The starting design is a nanobody directed at a PilZ domain-containing protein from Bacillaceae.

Target sequence: MADERRIEPFRYSFNEPLPGFYNKKLSPNISGPLQVKDISLNGLRFSCDENPDLSMKDEVLLSFIYHKETYSAEGRIIWISSDNRTMTCGVNVFMFPESLRNEIYRLGESLNKNKNFI

Starting nanobody: QVQLQESGGGLVQAGGSLRLSCAASGSGYVFLRVGWYRQAPGKEREQVAGIFAEGITNYADSVKGRFTISRDNDTVYLQMNSLKPEDTAVYYCAAVVVDLSSGYRILKYWGQGTQVTVSS

Predicted structure:
Amino acid sequence: MADERRIEPFRYSFNEPLPGFYNKKLSPNISGPLQVKDISLNGLRFSCDENPDLSMKDEVLLSFIYHKETYSAEGRIIWISSDNRTMTCGVNVFMFPESLRNEIYRLGESLNKNKNFI
Amino acid sequence: QVQLQESGGGLVQAGGSLRLSCAASGSGYVFLRVGWYRQAPGKEREQVAGIFAEGITNYADSVKGRFTISRDNDTVYLQMNSLKPEDTAVYYCAAVVVDLSSGYRILKYWGQGTQVTVSS
């Protein structure tokens, strides 16, 4: 049967958000801590403190920790939601490094196996 | 604690080159990003280059094409070519880390700085 990757992308939500850091690619002084909430092969969602210098369509460089290993990504913010003093950003990732893409595949395989145990 | 040791600064004529090094270490910390910053007298400290995991980098417009940041294991380098008098500043290495022993807090550490002076 057809591969489901392109129609309904897998998205893994972390029980504990992953600590990380962002830079605005074209303005590196615009930066701050973040927490990765979920991840897929096409992107990720992070939260951070409200930053008025971070906007829709900004390109960002991200780094975060998972299982004591550092991963990084480059992407563009495609939506922002603000609530009080917190921003949540959805990022379309241009290209995951191979090591991170492999981890995302592994996470997706884990979810599929768990869904099969009902 | 994190230890950052800069080296490689000095006096150089305009058009010359220097290579800065930042030896970074810290048991119990994971490094998210290492960056080079500079501060000229009377000016605010600014980021000139940064490097993330797997070699993702970015640069300030003022140094793009002239400076290259790179990493080899625990040492981060800034190769500075075609230096201009405007590049004269104290250059600082800075690291953004996760402290594994304190509930994964994100901290920023600075080196002591190394002077770069570019004469015309």
């Amino acid at each position: 049967m057809a591969d489901e990757r392109r129609i309904e992308p897998f998205r893994y939500s972390f029980n504990e958000p992953l600590p990380g850091f962002y830079n605005k690619k074209l303005s590196p002084n615009i930066s701050g801590p973040l927490q990765v909430k979920d991840i897929s092969l096409n992107g990720l969602r992070f939260s951070c403190d409200e930053n008025p210098d971070l906007s829709m369509k900004d390109e960002v460089l991200l780094s975060f920790i998972y299982h004591k290993e550092t991963y990084s990504a480059e992407g563009r913010i495609i939506w922002i939601s603000s609530d009080n003093r917190t921003m949540t950003c959805g990022v379309n990732v241009f290209m995951f490094p191979e090591s991170l893409r492999n981890e995302i595949y592994r996470l997706g395989e884990s979810l599929n196996k768990n869904k099969n145990f009902i | 604690q994190v230890q950052l040791q800069e080296s490689g600064g000095g006096l150089v004529q305009a058009g010359g080159s220097l290579r800065l090094s930042c030896a970074a270490s810290g048991s119990g910390y994971v490094f998210l990003r290492v960056g080079w910053y500079r501060q000229a007298p009377g000016k605010e400290r600014e980021q000139v280059a940064g490097i993330f995991a797997e070699g993702i980098t970015n640069y300030a417009d003022s140094v793009k094409g002239r400076f290259t940041i790179s990493r080899d294991n625990d040492t981060v380098y800034l190769q500075m070519n075609s230096l201009k008098p405007e590049d004269t500043a104290v250059y600082y290495c800075a690291a953004v880390v996760v402290d594994l022993s304190s509930g994964y807090r994100i901290l920023k550490y600075w080196g002591q700085g190394t002077q770069v002076t570019v004469s015309s």

Numbering runs sequentially along each chain, with no antibody scheme. The nanobody sits mainly on the target's strands. CDR1 covers target G20 to N23 and S63 to I65, CDR2 reaches target L61 to S63 and T70 to A73, and CDR3 lies around target P19, F21 and P33. Framework Q47 meets the target loop at P28 and N29. All structures and binding changes here are computed predictions, not measurements.

## Round 1: position 96

The mutation is V to W at position 96, in CDR3, where valine rests against target F21. The binder's predicted hold on the target is essentially unchanged. Tryptophan keeps F21 and reaches target P33, while binder E54 loses target P97 and S99. There seems to be room for the ring but no net benefit, so the starting design remains the current lead.

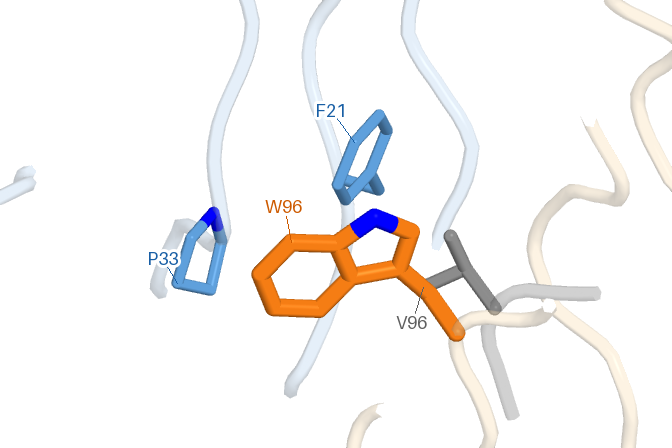
V to W at position 96 beside target F21 and P33, with the old side chain gray, the new one orange and target residues blue. Here and below, any dashes link polar atoms that lie close in one sampled model; the text follows the consensus of the predictions, so the two can differ.

## Round 2: position 32

Next is L to M at position 32, in CDR1. Leucine nestles among target G20, F21, S63 and F64, and its backbone hydrogen-bonds to S63. Predicted binding goes down. Methionine picks up target I65 but loses F21 and the hydrogen bond, suggesting that branched leucine fits better than a flexible, unbranched chain. Leucine stays.

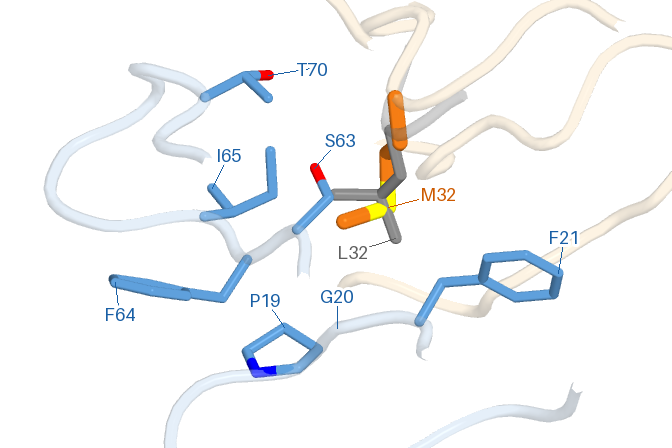
L to M at position 32, with target G20, F21, S63, F64 and I65.

## Round 3: positions 33 and 52

This round pairs R to E at position 33 (CDR1) with F to Q at position 52 (CDR2). Arginine contacts target F21 and hydrogen-bonds to N23, while phenylalanine covers target N23 and L61 to S63. Next to the current lead, the variant is predicted to bind far worse. No reliable bound arrangement emerges, and the pair is dropped. Both changes probably remove useful nonpolar surface, but their effects cannot be separated.

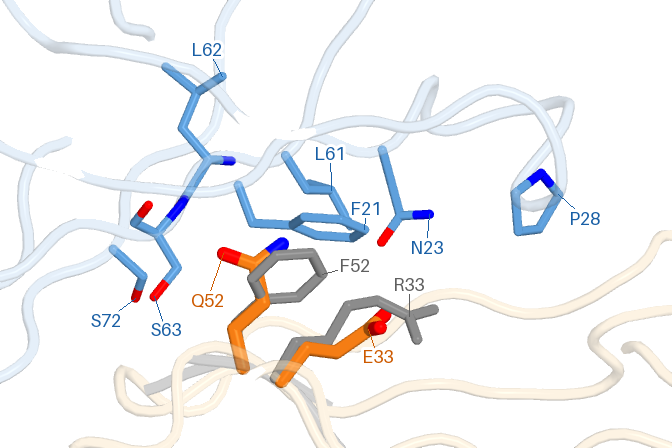
R to E at position 33 and F to Q at position 52, overlaid on the earlier pose near target F21, N23, L61 and S63.

## Round 4: position 59

Should Y to V be made at position 59, a CDR2 site that only grazes target P28, recognition is expected to continue much as before. Valine is equally peripheral, so the ring apparently contributes little. Nearby, binder N58 gains a hydrogen bond to the backbone of target K25. The current lead stands.

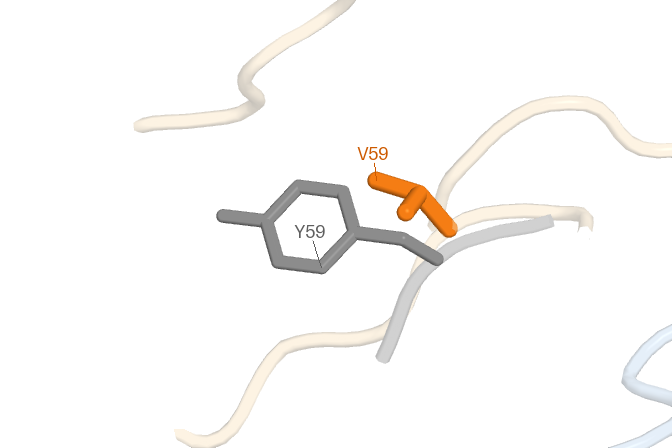
Y to V at position 59, with no target residue close enough to draw.

## Round 5: position 53

The mutation is A to P at position 53, in CDR2, where alanine touches target T70. The modelled hold tightens. Proline keeps T70, adds target S63 and S72, and makes a backbone hydrogen bond to S72. Its ring plausibly fills space against the strands while restricting the loop to a suitable shape. This becomes the current lead.

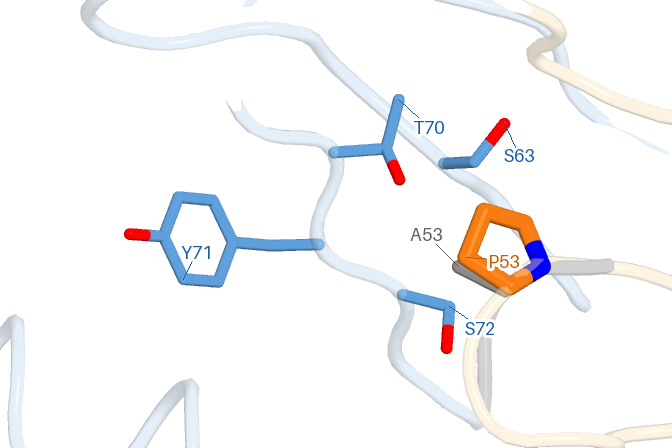
A to P at position 53, with target S63, T70, Y71 and S72.

## Round 6: positions 56 and 104

Here I to G at position 56 (CDR2) accompanies Y to R at position 104 (CDR3). Isoleucine lies against target L61, S72 and A73, and tyrosine against target P19 and I65. Predicted binding moves neither up nor down appreciably. Glycine makes no lasting contact, while arginine forms a salt bridge with target E16 and hydrogen-bonds to Q35 and the P17 backbone. Polar gains may offset lost packing, though neither mutation is tested alone. Neither is kept.

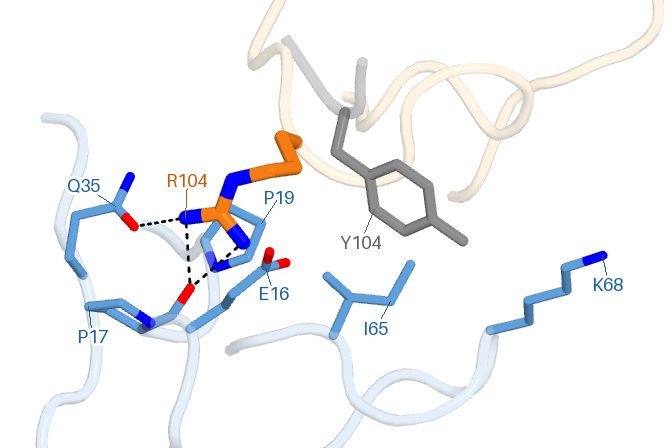
Y to R at position 104, with target E16, P17, P19, Q35 and I65.

## Round 7: position 58

Next comes N to K at position 58, in CDR2, where asparagine sits against target P28 and L61. Compared with the current lead, this variant is predicted to bind far worse. The model cannot place it with confidence. Lysine may be too long, and its charge may be unwelcome near target K24 and K25. Asparagine stays.

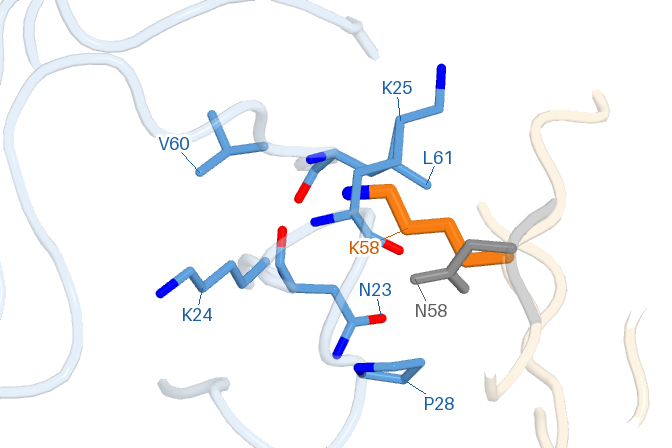
N to K at position 58, overlaid on the earlier pose near target K24, K25, P28 and L61.

## Round 8: position 32

L to S at position 32 replaces the leucine seated among target G20, F21, S63 and F64. With this mutation, recognition is expected to deteriorate sharply. There is no dependable pose to inspect, but small, polar serine would presumably leave that nonpolar contact unfilled. It is discarded.

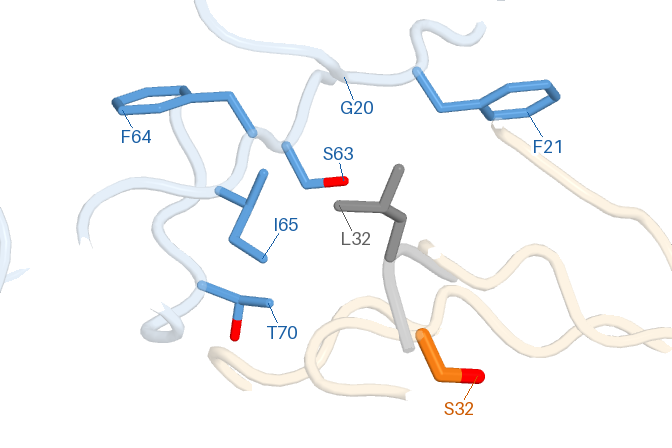
L to S at position 32, overlaid on the earlier pose near target G20, F21, S63 and F64.

## Round 9: positions 54 and 96

This round combines E to D at position 54 (CDR2) with V to I at position 96 (CDR3). Glutamate hydrogen-bonds to target S72 and S99 and touches P97, while valine meets target F21. The predicted hold tightens. Aspartate retains only a hydrogen bond to S72, isoleucine still meets F21, and binder I56 loses target S72 and A73. These contacts do not explain the gain, and neither mutation can be credited alone. Both enter the current lead.

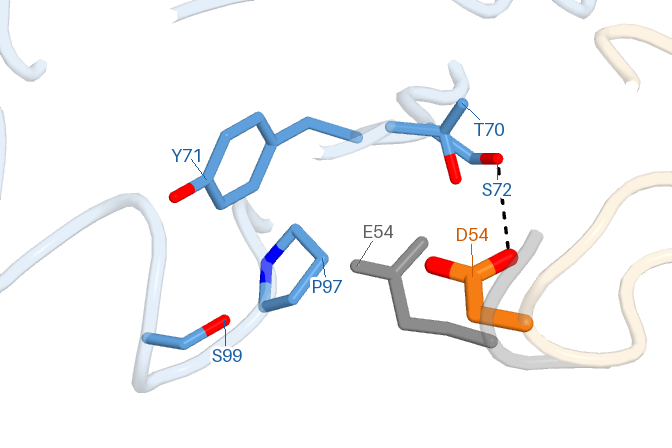
E to D at position 54, with target T70, S72, P97 and S99.

## Round 10: position 58

The mutation is N to H at position 58. In the current lead, asparagine hydrogen-bonds to the backbone of target K24 and K25 besides touching P28 and L61. Computed binding falls steeply. Histidine keeps P28 and L61 but loses the hydrogen bonds, so the compact amide probably offers a fit that the ring cannot reproduce. The lead keeps asparagine.

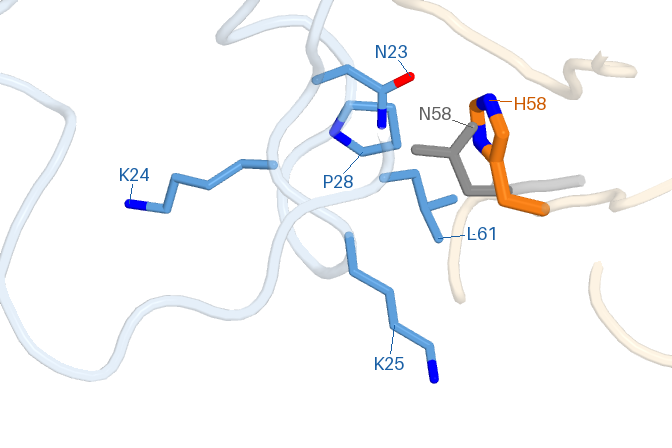
N to H at position 58, with target K24, K25, P28 and L61.

## Round 11: position 32

L to Q at position 32 exchanges the leucine against target G20, F21, S63 and F64 for an amide of similar size. Beside the current lead, the variant is predicted to bind far worse. No trustworthy complex results, and it is set aside. Together with serine and methionine, this suggests that the site needs both nonpolar character and leucine's shape.

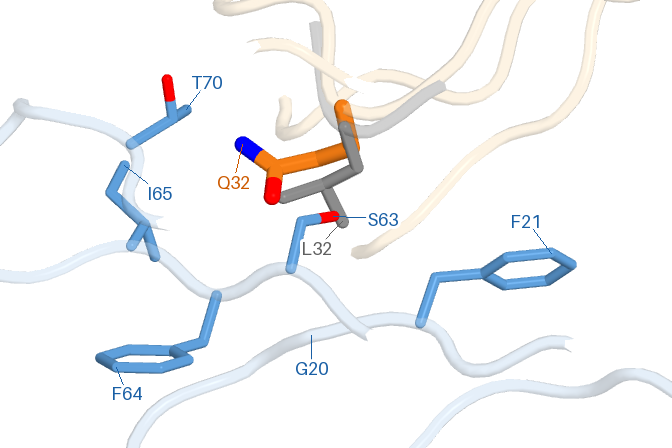
L to Q at position 32, overlaid on the earlier pose near target G20, F21, S63 and F64.

## Round 12: position 58

N to R at position 58 replaces the amide that meets target P28, L61 and the K24 and K25 backbone. Recognition is expected to deteriorate greatly. The binder's placement becomes uncertain, and asparagine is retained. Since histidine, usually uncharged, also fares badly, bulk and lost hydrogen bonding are a likelier common cause than charge alone.

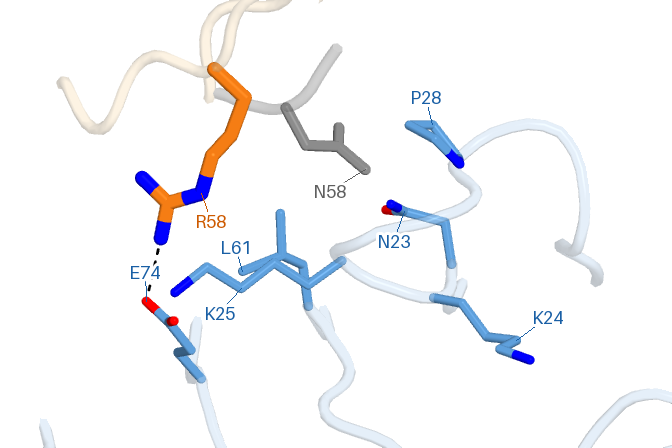
N to R at position 58, with target K24, K25, P28, L61 and E74.

## Round 13: positions 57 and 104

The mutations are T to R at position 57 (CDR2) and Y to E at position 104 (CDR3). Threonine only brushes target L61, while tyrosine rests on target P19 and I65. The modelled hold loosens. Arginine remains marginal, glutamate hardly reaches P19, and binder R33 loses target N23. Giving up tyrosine's packing without the polar partners seen in round 6 may be the cost, though position 57 could contribute. Both are dropped.

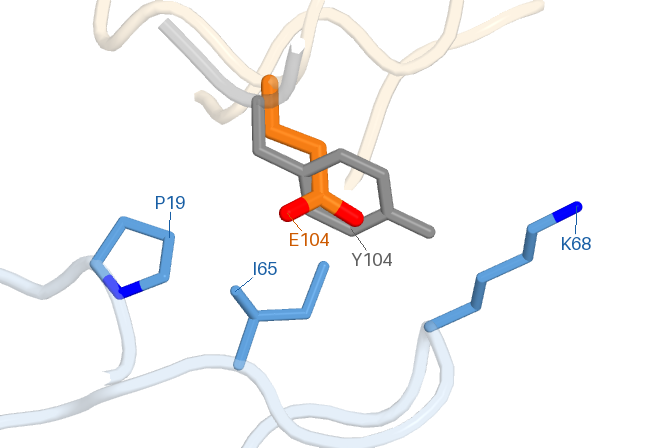
Y to E at position 104, with target P19, I65 and K68.

## Round 14: positions 31 and 52

This round makes F to W at position 31 (CDR1) and F to W at position 52 (CDR2). The first phenylalanine now just skims target T70, and the second covers target N23 and L61 to S63. Predicted binding stays about level. Binder W31 remains peripheral, while W52 extends to target F21 and Y22. However, hydrogen bonds from binder R33 to target N23 and from binder N58 to target K25 disappear, perhaps cancelling the extra coverage. The current lead is unchanged.

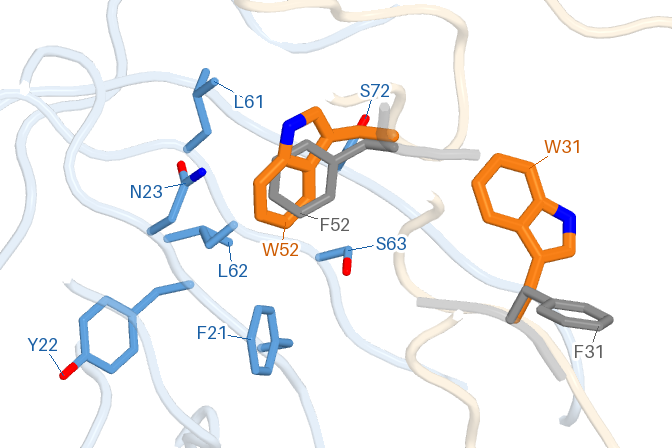
F to W at positions 31 and 52, with target F21, Y22, N23, L61 and S63.

## Round 15: position 33

Next is R to F at position 33, where arginine lies against target F21 and N23 and hydrogen-bonds to N23. Relative to the current lead, the variant is predicted to bind better. Phenylalanine keeps both neighbours without the hydrogen bond, and binder I56 regains target S72 and A73. An aromatic ring likely suits F21 and avoids the cost of partly burying a charge. This becomes the current lead.

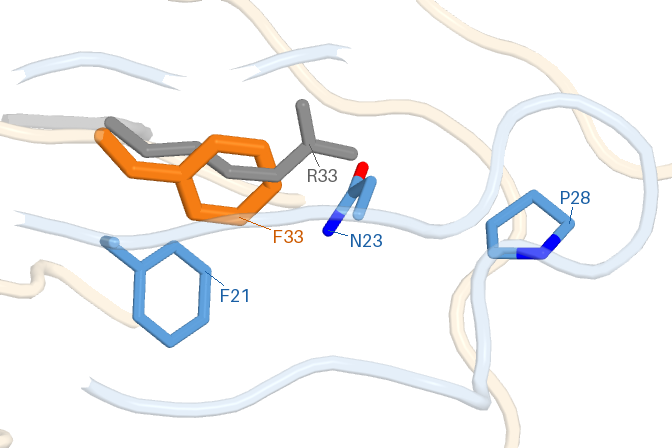
R to F at position 33, with target F21, N23 and P28.

## Round 16: position 106

Should I to M be made at position 106, a CDR3 site touching target P19 and P33, recognition is expected to remain about the same. Methionine adds target G20, but binder L32 loses target F21 and binder V98 loses target P19. The packing appears redistributed rather than improved, so isoleucine stays.

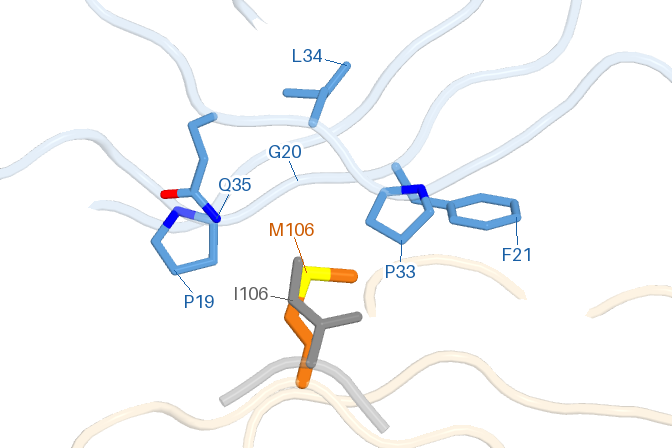
I to M at position 106, with target P19, G20, F21 and P33.

## What this target wants

The best design overall comes from round 15, carrying A to P at position 53, E to D at position 54, V to I at position 96 and R to F at position 33. It has a confidently modelled interface and is predicted to bind far better than the start.

Final sequence: QVQLQESGGGLVQAGGSLRLSCAASGSGYVFLFVGWYRQAPGKEREQVAGIFPDGITNYADSVKGRFTISRDNDTVYLQMNSLKPEDTAVYYCAAIVVDLSSGYRILKYWGQGTQVTVSS

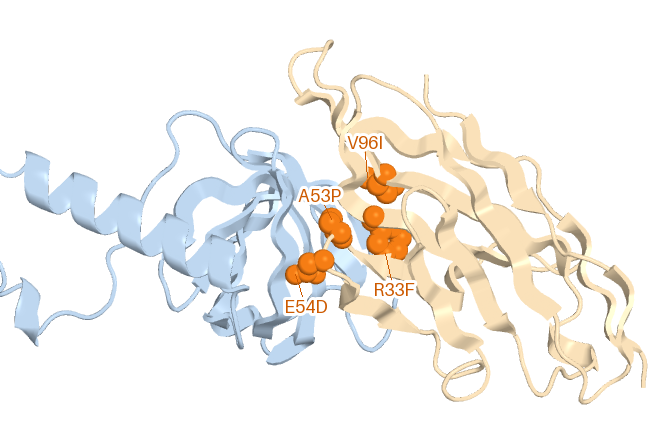
The whole final complex, with the target pale blue, the binder pale orange and side chains that differ from the start as orange spheres.

The predictions favor a largely nonpolar binder surface over the target's strands. Binder position 32 wants leucine against target G20, F21, S63 and F64, and position 58 wants compact asparagine hydrogen-bonding to the target backbone around K25. Phenylalanine at 33 suits target F21 and N23, an aromatic at 52 covers target L61 to S63, and proline at 53 fits against target S63 and T70. Aspartate at 54 and isoleucine at 96 are supported only as a pair.

The predictions argue against polar residues or methionine at binder position 32, and against lysine, histidine or arginine at 58. They also disfavor glutamate at 33 with glutamine at 52, and arginine at 57 with glutamate at 104. Positions 59, 96 and 106 tolerate the nonpolar swaps tried, but additional contacts alone do not reliably improve predicted binding.